Side-chain replacements in a nanobody against a SpoIIAA-like protein

The surface that the nanobody covers on its target, a SpoIIAA-like protein from Ohtaekwangia, is mostly helical and mixes aromatic and aliphatic side chains with charged ones. All structures and binding effects described here are computed predictions, not experimental findings.

Target sequence: MIDFIRDYVKIIHNAQAACLEVTFKGFVSYDELVEAVEYEIKLIQHYKLKKCLINLRDMRVYPEGGEEYIKAVWFPGVIKSGIRATAFIVPDDLFGKMSMQEAHSYTLESEVMNYDHFNDQDTAMKWLESVTMAMSSSI

Starting nanobody: QVQLVESGGGLVQAGGSLRLSCAASGFKLSDYSTYWYRQAPGKEREWVAAILYVVDLTEYADSVKGRFTISRDNAKNTVYLQMNSLKPEDTAVYYCYVIGQGTYWGQGTQVTVSA

Numbering is sequential along each chain and follows no antibody scheme. Residues belong to the binder unless labelled as the target's. Each round modifies the best design so far, called the baseline, and is compared with it. The first baseline is the starting nanobody, which cannot be placed reliably on the target.

Round 1 puts arginine in place of Tyr53 in CDR2, the second of the binder's three recognition loops, and predicted binding is weaker. An aromatic ring gives way to a flexible, positively charged side chain, but neither design has a dependable pose, so no contact explains the loss.

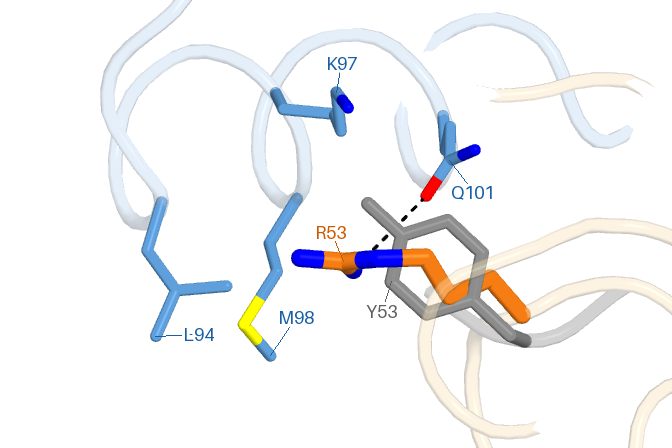
Arginine (orange) in place of Tyr53 (gray), with target Leu94, Lys97, Met98 and Gln101 (blue) and the old binder laid onto the new pose. Only one of the repeated predictions is pictured each time, with dashes for its possible hydrogen bonds; the description keeps to bonds found in a majority of the models.

Round 2 introduces tyrosine in place of Leu52, aspartate in place of Val55 and serine in place of Glu59, all in CDR2. Computed binding goes down. The loop loses aliphatic character and one negative charge moves, but the pose remains uncertain and the effects cannot be separated.

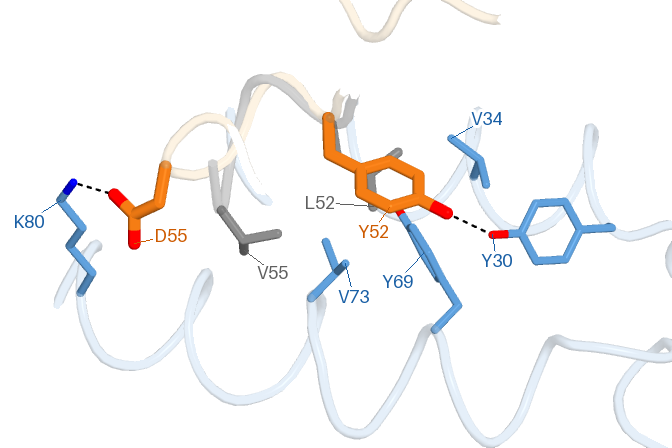
Tyrosine at 52 and aspartate at 55, with target Tyr30, Val34, Tyr69, Val73 and Lys80 and the old binder superposed on the new pose.

With lysine in place of Val55 and arginine in place of Tyr97 in CDR3, the round 3 design is predicted to bind more weakly. Both replacements add positive charge, but no trustworthy interface emerges to explain the result.

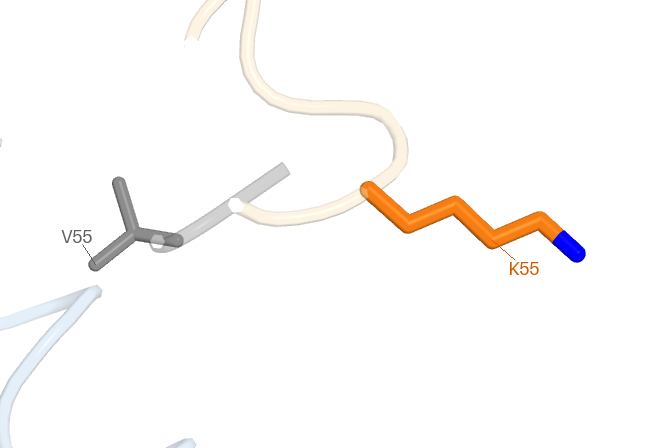
Lysine in place of Val55, with the old binder laid onto the new pose and no target residue near enough to draw.

Round 4 tries aspartate in place of Tyr53 and phenylalanine in place of Tyr97, and the predicted effect is negative. One tyrosine becomes a short acid and the other loses only its hydroxyl. With the binder's placement unresolved, the cause stays open.

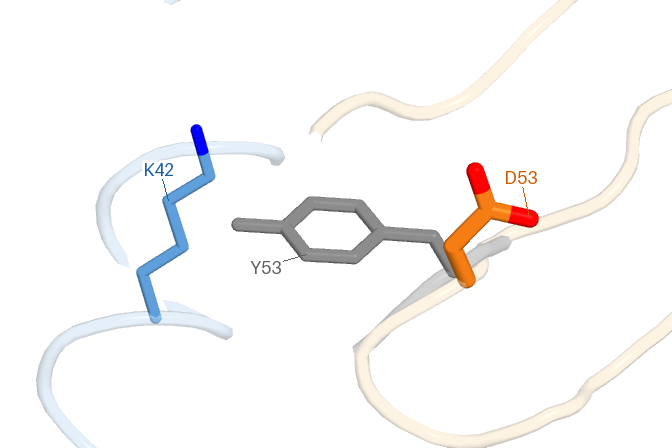
Aspartate in place of Tyr53, with target Lys42.

Round 5 combines arginine in place of Tyr35 in CDR1, lysine in place of Val55 and serine in place of Tyr97. Predicted binding is weaker. Considerable nonpolar surface is removed, though there are no reliable contacts to compare.

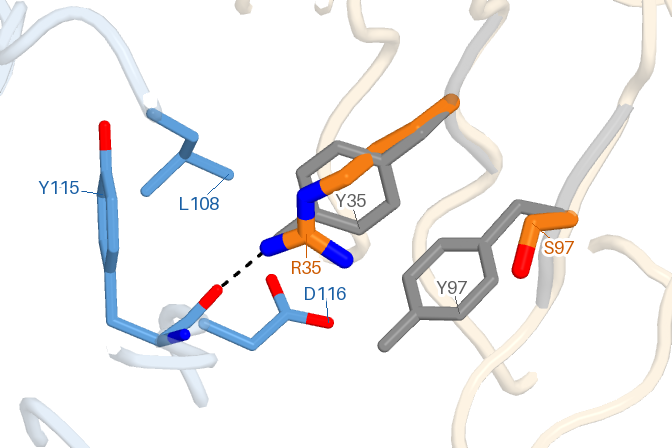
Arginine at 35 and serine at 97, with target Leu108, Tyr115 and Asp116 and the old binder overlaid on the new pose.

In round 6, CDR1 receives threonine in place of Ser33 and phenylalanine in place of Tyr35, and computed binding goes down. Adding a methyl group and removing a hydroxyl leaves the pose too uncertain to interpret. The starting nanobody remains the baseline.

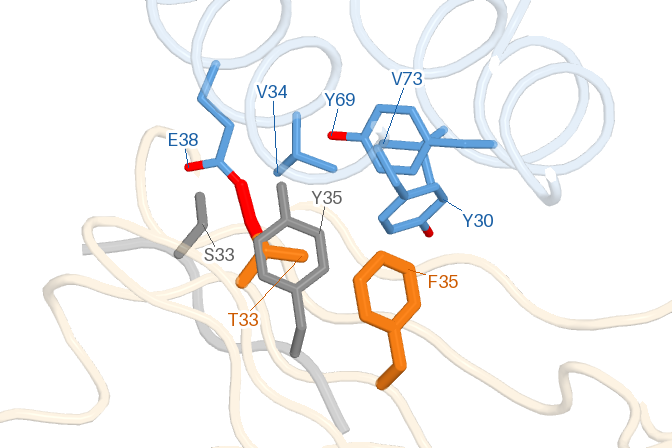
Phenylalanine at 35 and threonine at 33, with target Tyr30, Val34, Glu38, Tyr69 and Val73.

Round 7 puts serine in place of Thr34 in CDR1 and lysine in place of Thr103 in CDR3, and the design is predicted to bind far more tightly. The binder now adopts a well-defined pose. Ser34 makes no lasting target contact, while Lys103 lies against target Glu35 and forms a salt bridge with it. Lysine offers reach and a positive charge that threonine lacks, so it plausibly anchors CDR3, although an indirect contribution from Ser34 cannot be excluded. Both replacements enter the baseline.

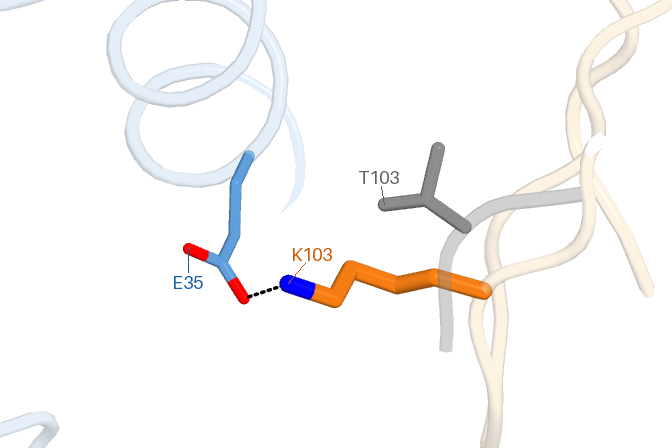
Lysine in place of Thr103, with target Glu35.

Round 8 tests valine in place of Tyr97, and predicted binding is far weaker. Tyr97 only grazes target Val34, yet the defined pose is lost with it. So light a contact hardly explains the drop; the large ring may instead support the binder's own structure.

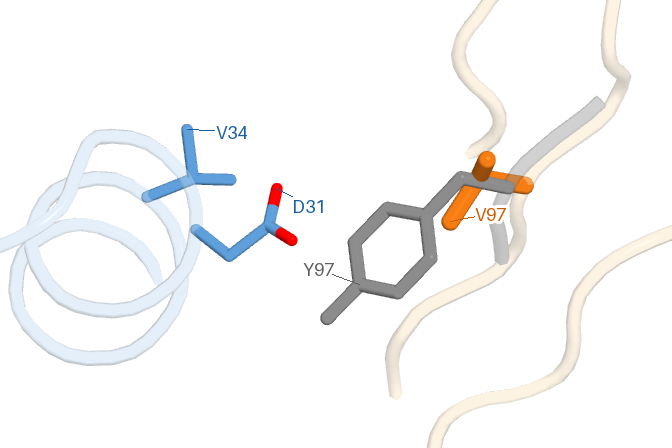
Valine in place of Tyr97, with target Asp31 and Val34.

With glutamine in place of Gly100 in round 9, computed binding goes down sharply. This CDR3 glycine just brushes target Lys42, and the variant has no dependable placement. The loop may need a backbone shape that glycine adopts easily, or may lack room for a side chain.

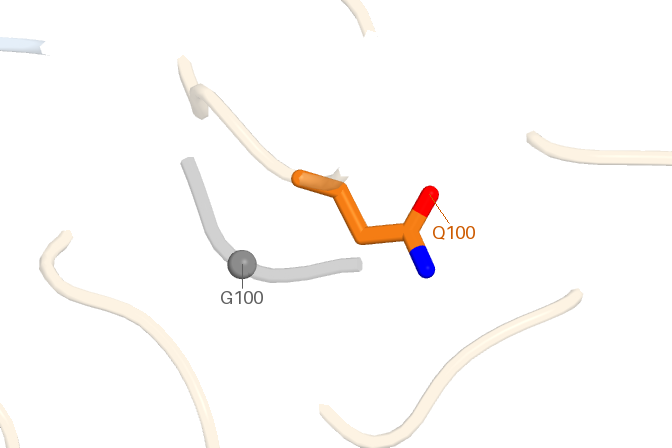
Glutamine in place of Gly100, with no target residue close enough to draw.

Round 10 brings glutamate in place of Asp56, methionine in place of Leu57 and lysine in place of Gly100. The predicted effect is strongly negative. In the baseline's CDR2, Asp56 has a backbone hydrogen bond with target Lys80, and Leu57 rests on the nonpolar target residues Val73 and Pro76. The variant loses the defined pose. Longer side chains may disturb that fit, but round 9 suggests that losing the glycine could be enough.

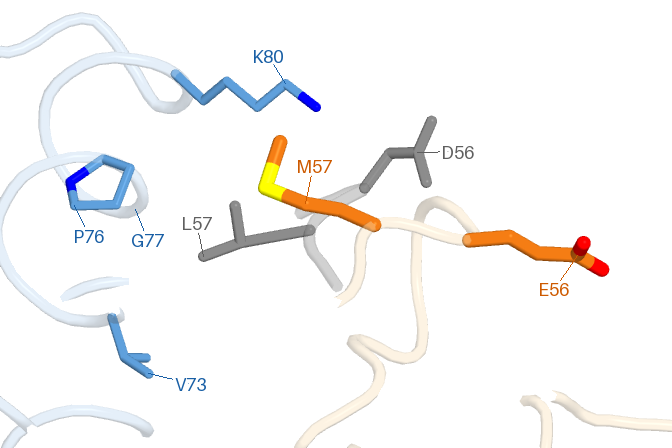
Methionine at 57 and glutamate at 56, with target Val73, Pro76, Gly77 and Lys80 and the variant laid onto the earlier pose.

Round 11 puts isoleucine in place of Tyr53, and the design is predicted to bind far more weakly. Tyr53 has only marginal contact with target Lys42, which does not account for the pose becoming unreliable. The aromatic side chain may help shape CDR2 in a way that branched isoleucine cannot.

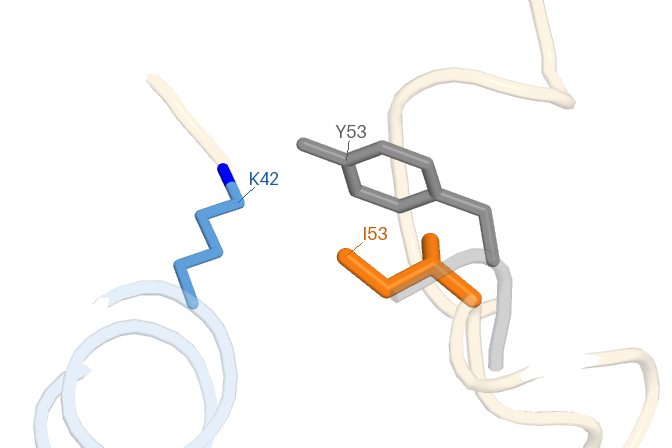
Isoleucine in place of Tyr53, with target Lys42.

Round 12 combines tryptophan in place of Tyr35, phenylalanine in place of Tyr53 and glutamine in place of Ile99. Predicted binding is much weaker. In the baseline, Tyr35 nestles among target Val34, Glu38 and Tyr69 and hydrogen-bonds to Glu38 and Tyr69, while Ile99 in CDR3 lies against target Glu35 and Glu38. The variant cannot be placed with confidence. Tryptophan is bulkier and lacks the hydroxyl, and glutamine is more polar than isoleucine, so either could spoil the fit. The hydroxyl removed at 53, near target Lys42, may also matter.

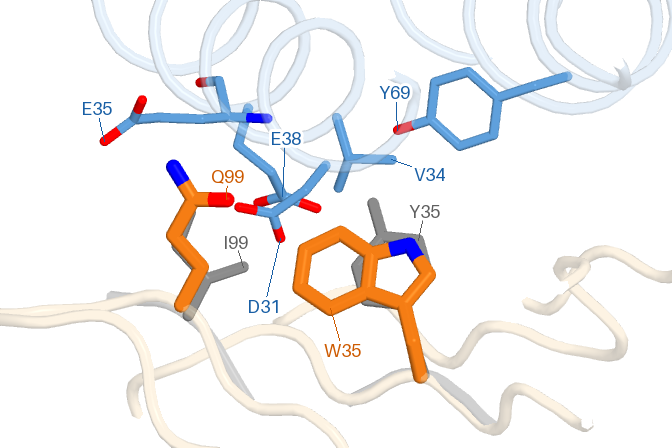
Tryptophan at 35 and glutamine at 99, with target Asp31, Val34, Glu35, Glu38 and Tyr69 and the variant superposed on the earlier pose.

With aspartate in place of Gly102 in round 13, computed binding goes up. Neither residue holds a steady contact with the target, so the contacts do not explain the gain. Aspartate might restrict the flexibility of CDR3 in a useful way. It joins the baseline.

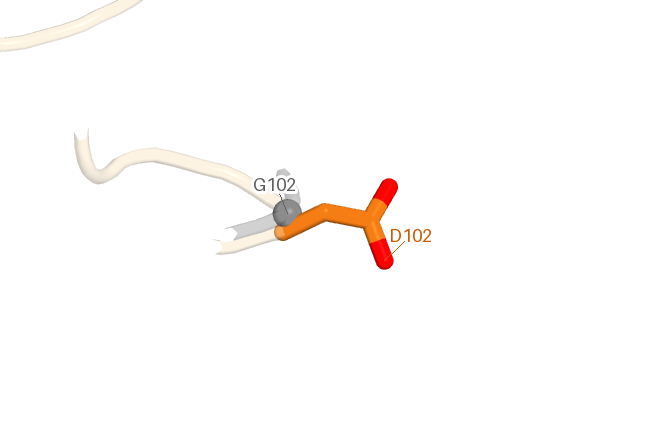
Aspartate in place of Gly102, with no target residue within drawing range.

Round 14 tries methionine in place of Leu52 and phenylalanine in place of Tyr97, and the predicted effect is negative. Met52 keeps leucine's contact with target Val73 and also reaches target Ile41, while Phe97 skims target Val34 as tyrosine does. However, Val54 loses its packing against target Gln45, and Val55 against target Ser81. The longer methionine may shift CDR2 at its neighbours' expense, though the missing hydroxyl at 97 could contribute. Neither replacement is kept.

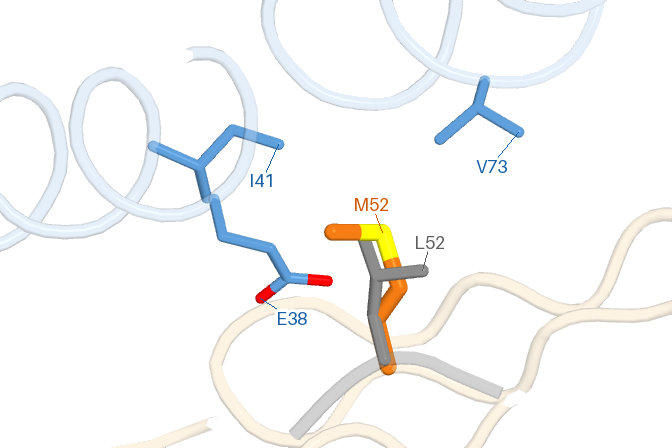
Methionine in place of Leu52, with target Glu38, Ile41 and Val73.

Round 15 introduces leucine in place of Tyr35 and serine in place of Ile99. Computed binding goes down steeply, and the pose becomes uncertain. Leucine cannot reproduce the hydrogen bonds to target Glu38 and Tyr69, and serine offers little surface to target Glu35 and Glu38. Together with round 12, this suggests that at least one of the original side chains is important, although neither is tested alone.

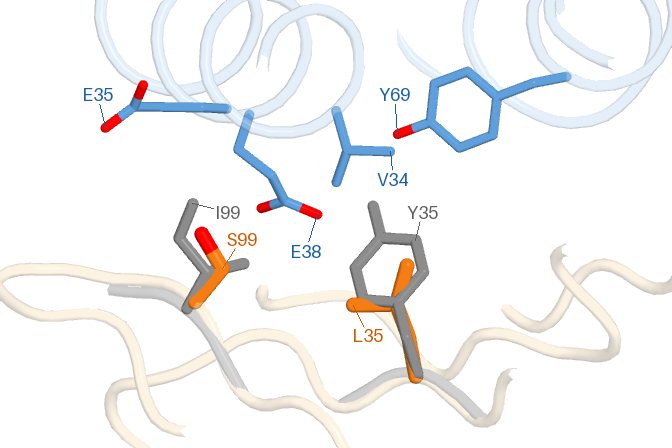
Leucine at 35 and serine at 99, with target Val34, Glu35, Glu38 and Tyr69.

Round 16 puts threonine in place of Lys28, isoleucine in place of Leu52 and aspartate in place of Gln101. Predicted binding is stronger. Position 28 in CDR1 has no persistent target contact before or after. Ile52 retains the contact with target Val73 and also meets target Glu38. Whereas Gln101 has no steady partner, Asp101 forms a salt bridge with target Lys42. Nearby, Val55 gains a backbone hydrogen bond with target Lys80, and Val54 loses one with target Gln45. The new charge pair and a better-fitting shape at 52 are plausible causes, but the credit cannot be divided. All three replacements are kept.

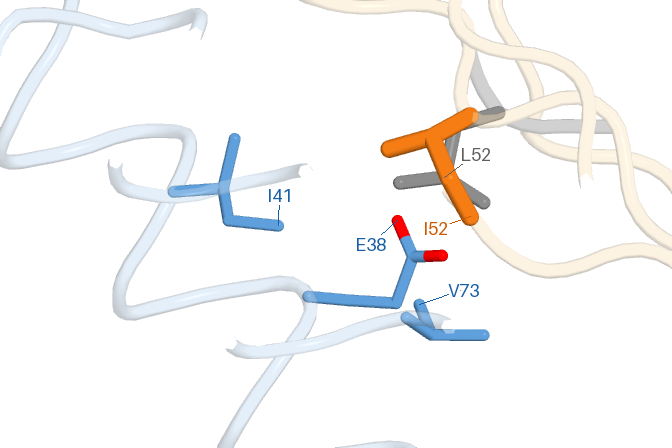
Isoleucine in place of Leu52, with target Glu38, Ile41 and Val73.

The round 16 design is the best overall. It carries Thr28, Ser34, Ile52, Asp101, Asp102 and Lys103, has a confidently modelled interface, and is predicted to bind far more tightly than the start.

Final nanobody: QVQLVESGGGLVQAGGSLRLSCAASGFTLSDYSSYWYRQAPGKEREWVAAIIYVVDLTEYADSVKGRFTISRDNAKNTVYLQMNSLKPEDTAVYYCYVIGDDKYWGQGTQVTVSA

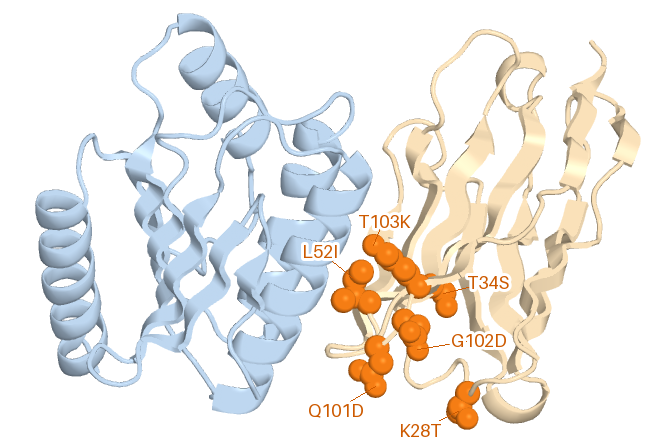
The final complex, with the target pale blue, the binder pale orange and side chains that differ from the start as orange spheres.

Against this target, the predictions favor close packing combined with matched charges. They favor tyrosine at 35, whose ring and hydroxyl suit target Val34, Glu38 and Tyr69, with Ser33 also hydrogen-bonding to target Glu38. Branched aliphatic residues at 52, 54, 55 and 57 cover the region around target Ile41, Val73, Pro76 and Lys80. In CDR3, the favored arrangement is isoleucine at 99, an acid at 101 facing target Lys42 and lysine at 103 facing target Glu35. The unvaried framework also takes part: Tyr37 meets target Tyr30, Trp47 covers target Glu68, Ala72 and Val73, and Arg45 pairs with target Asp31.

The predictions also favor keeping Tyr53, Tyr97, Gly100 and Asp102, each of which matters in a single replacement despite little or no target contact. They argue against combinations that replace Tyr35 and Ile99, put methionine or tyrosine at 52, or place a charge at 55.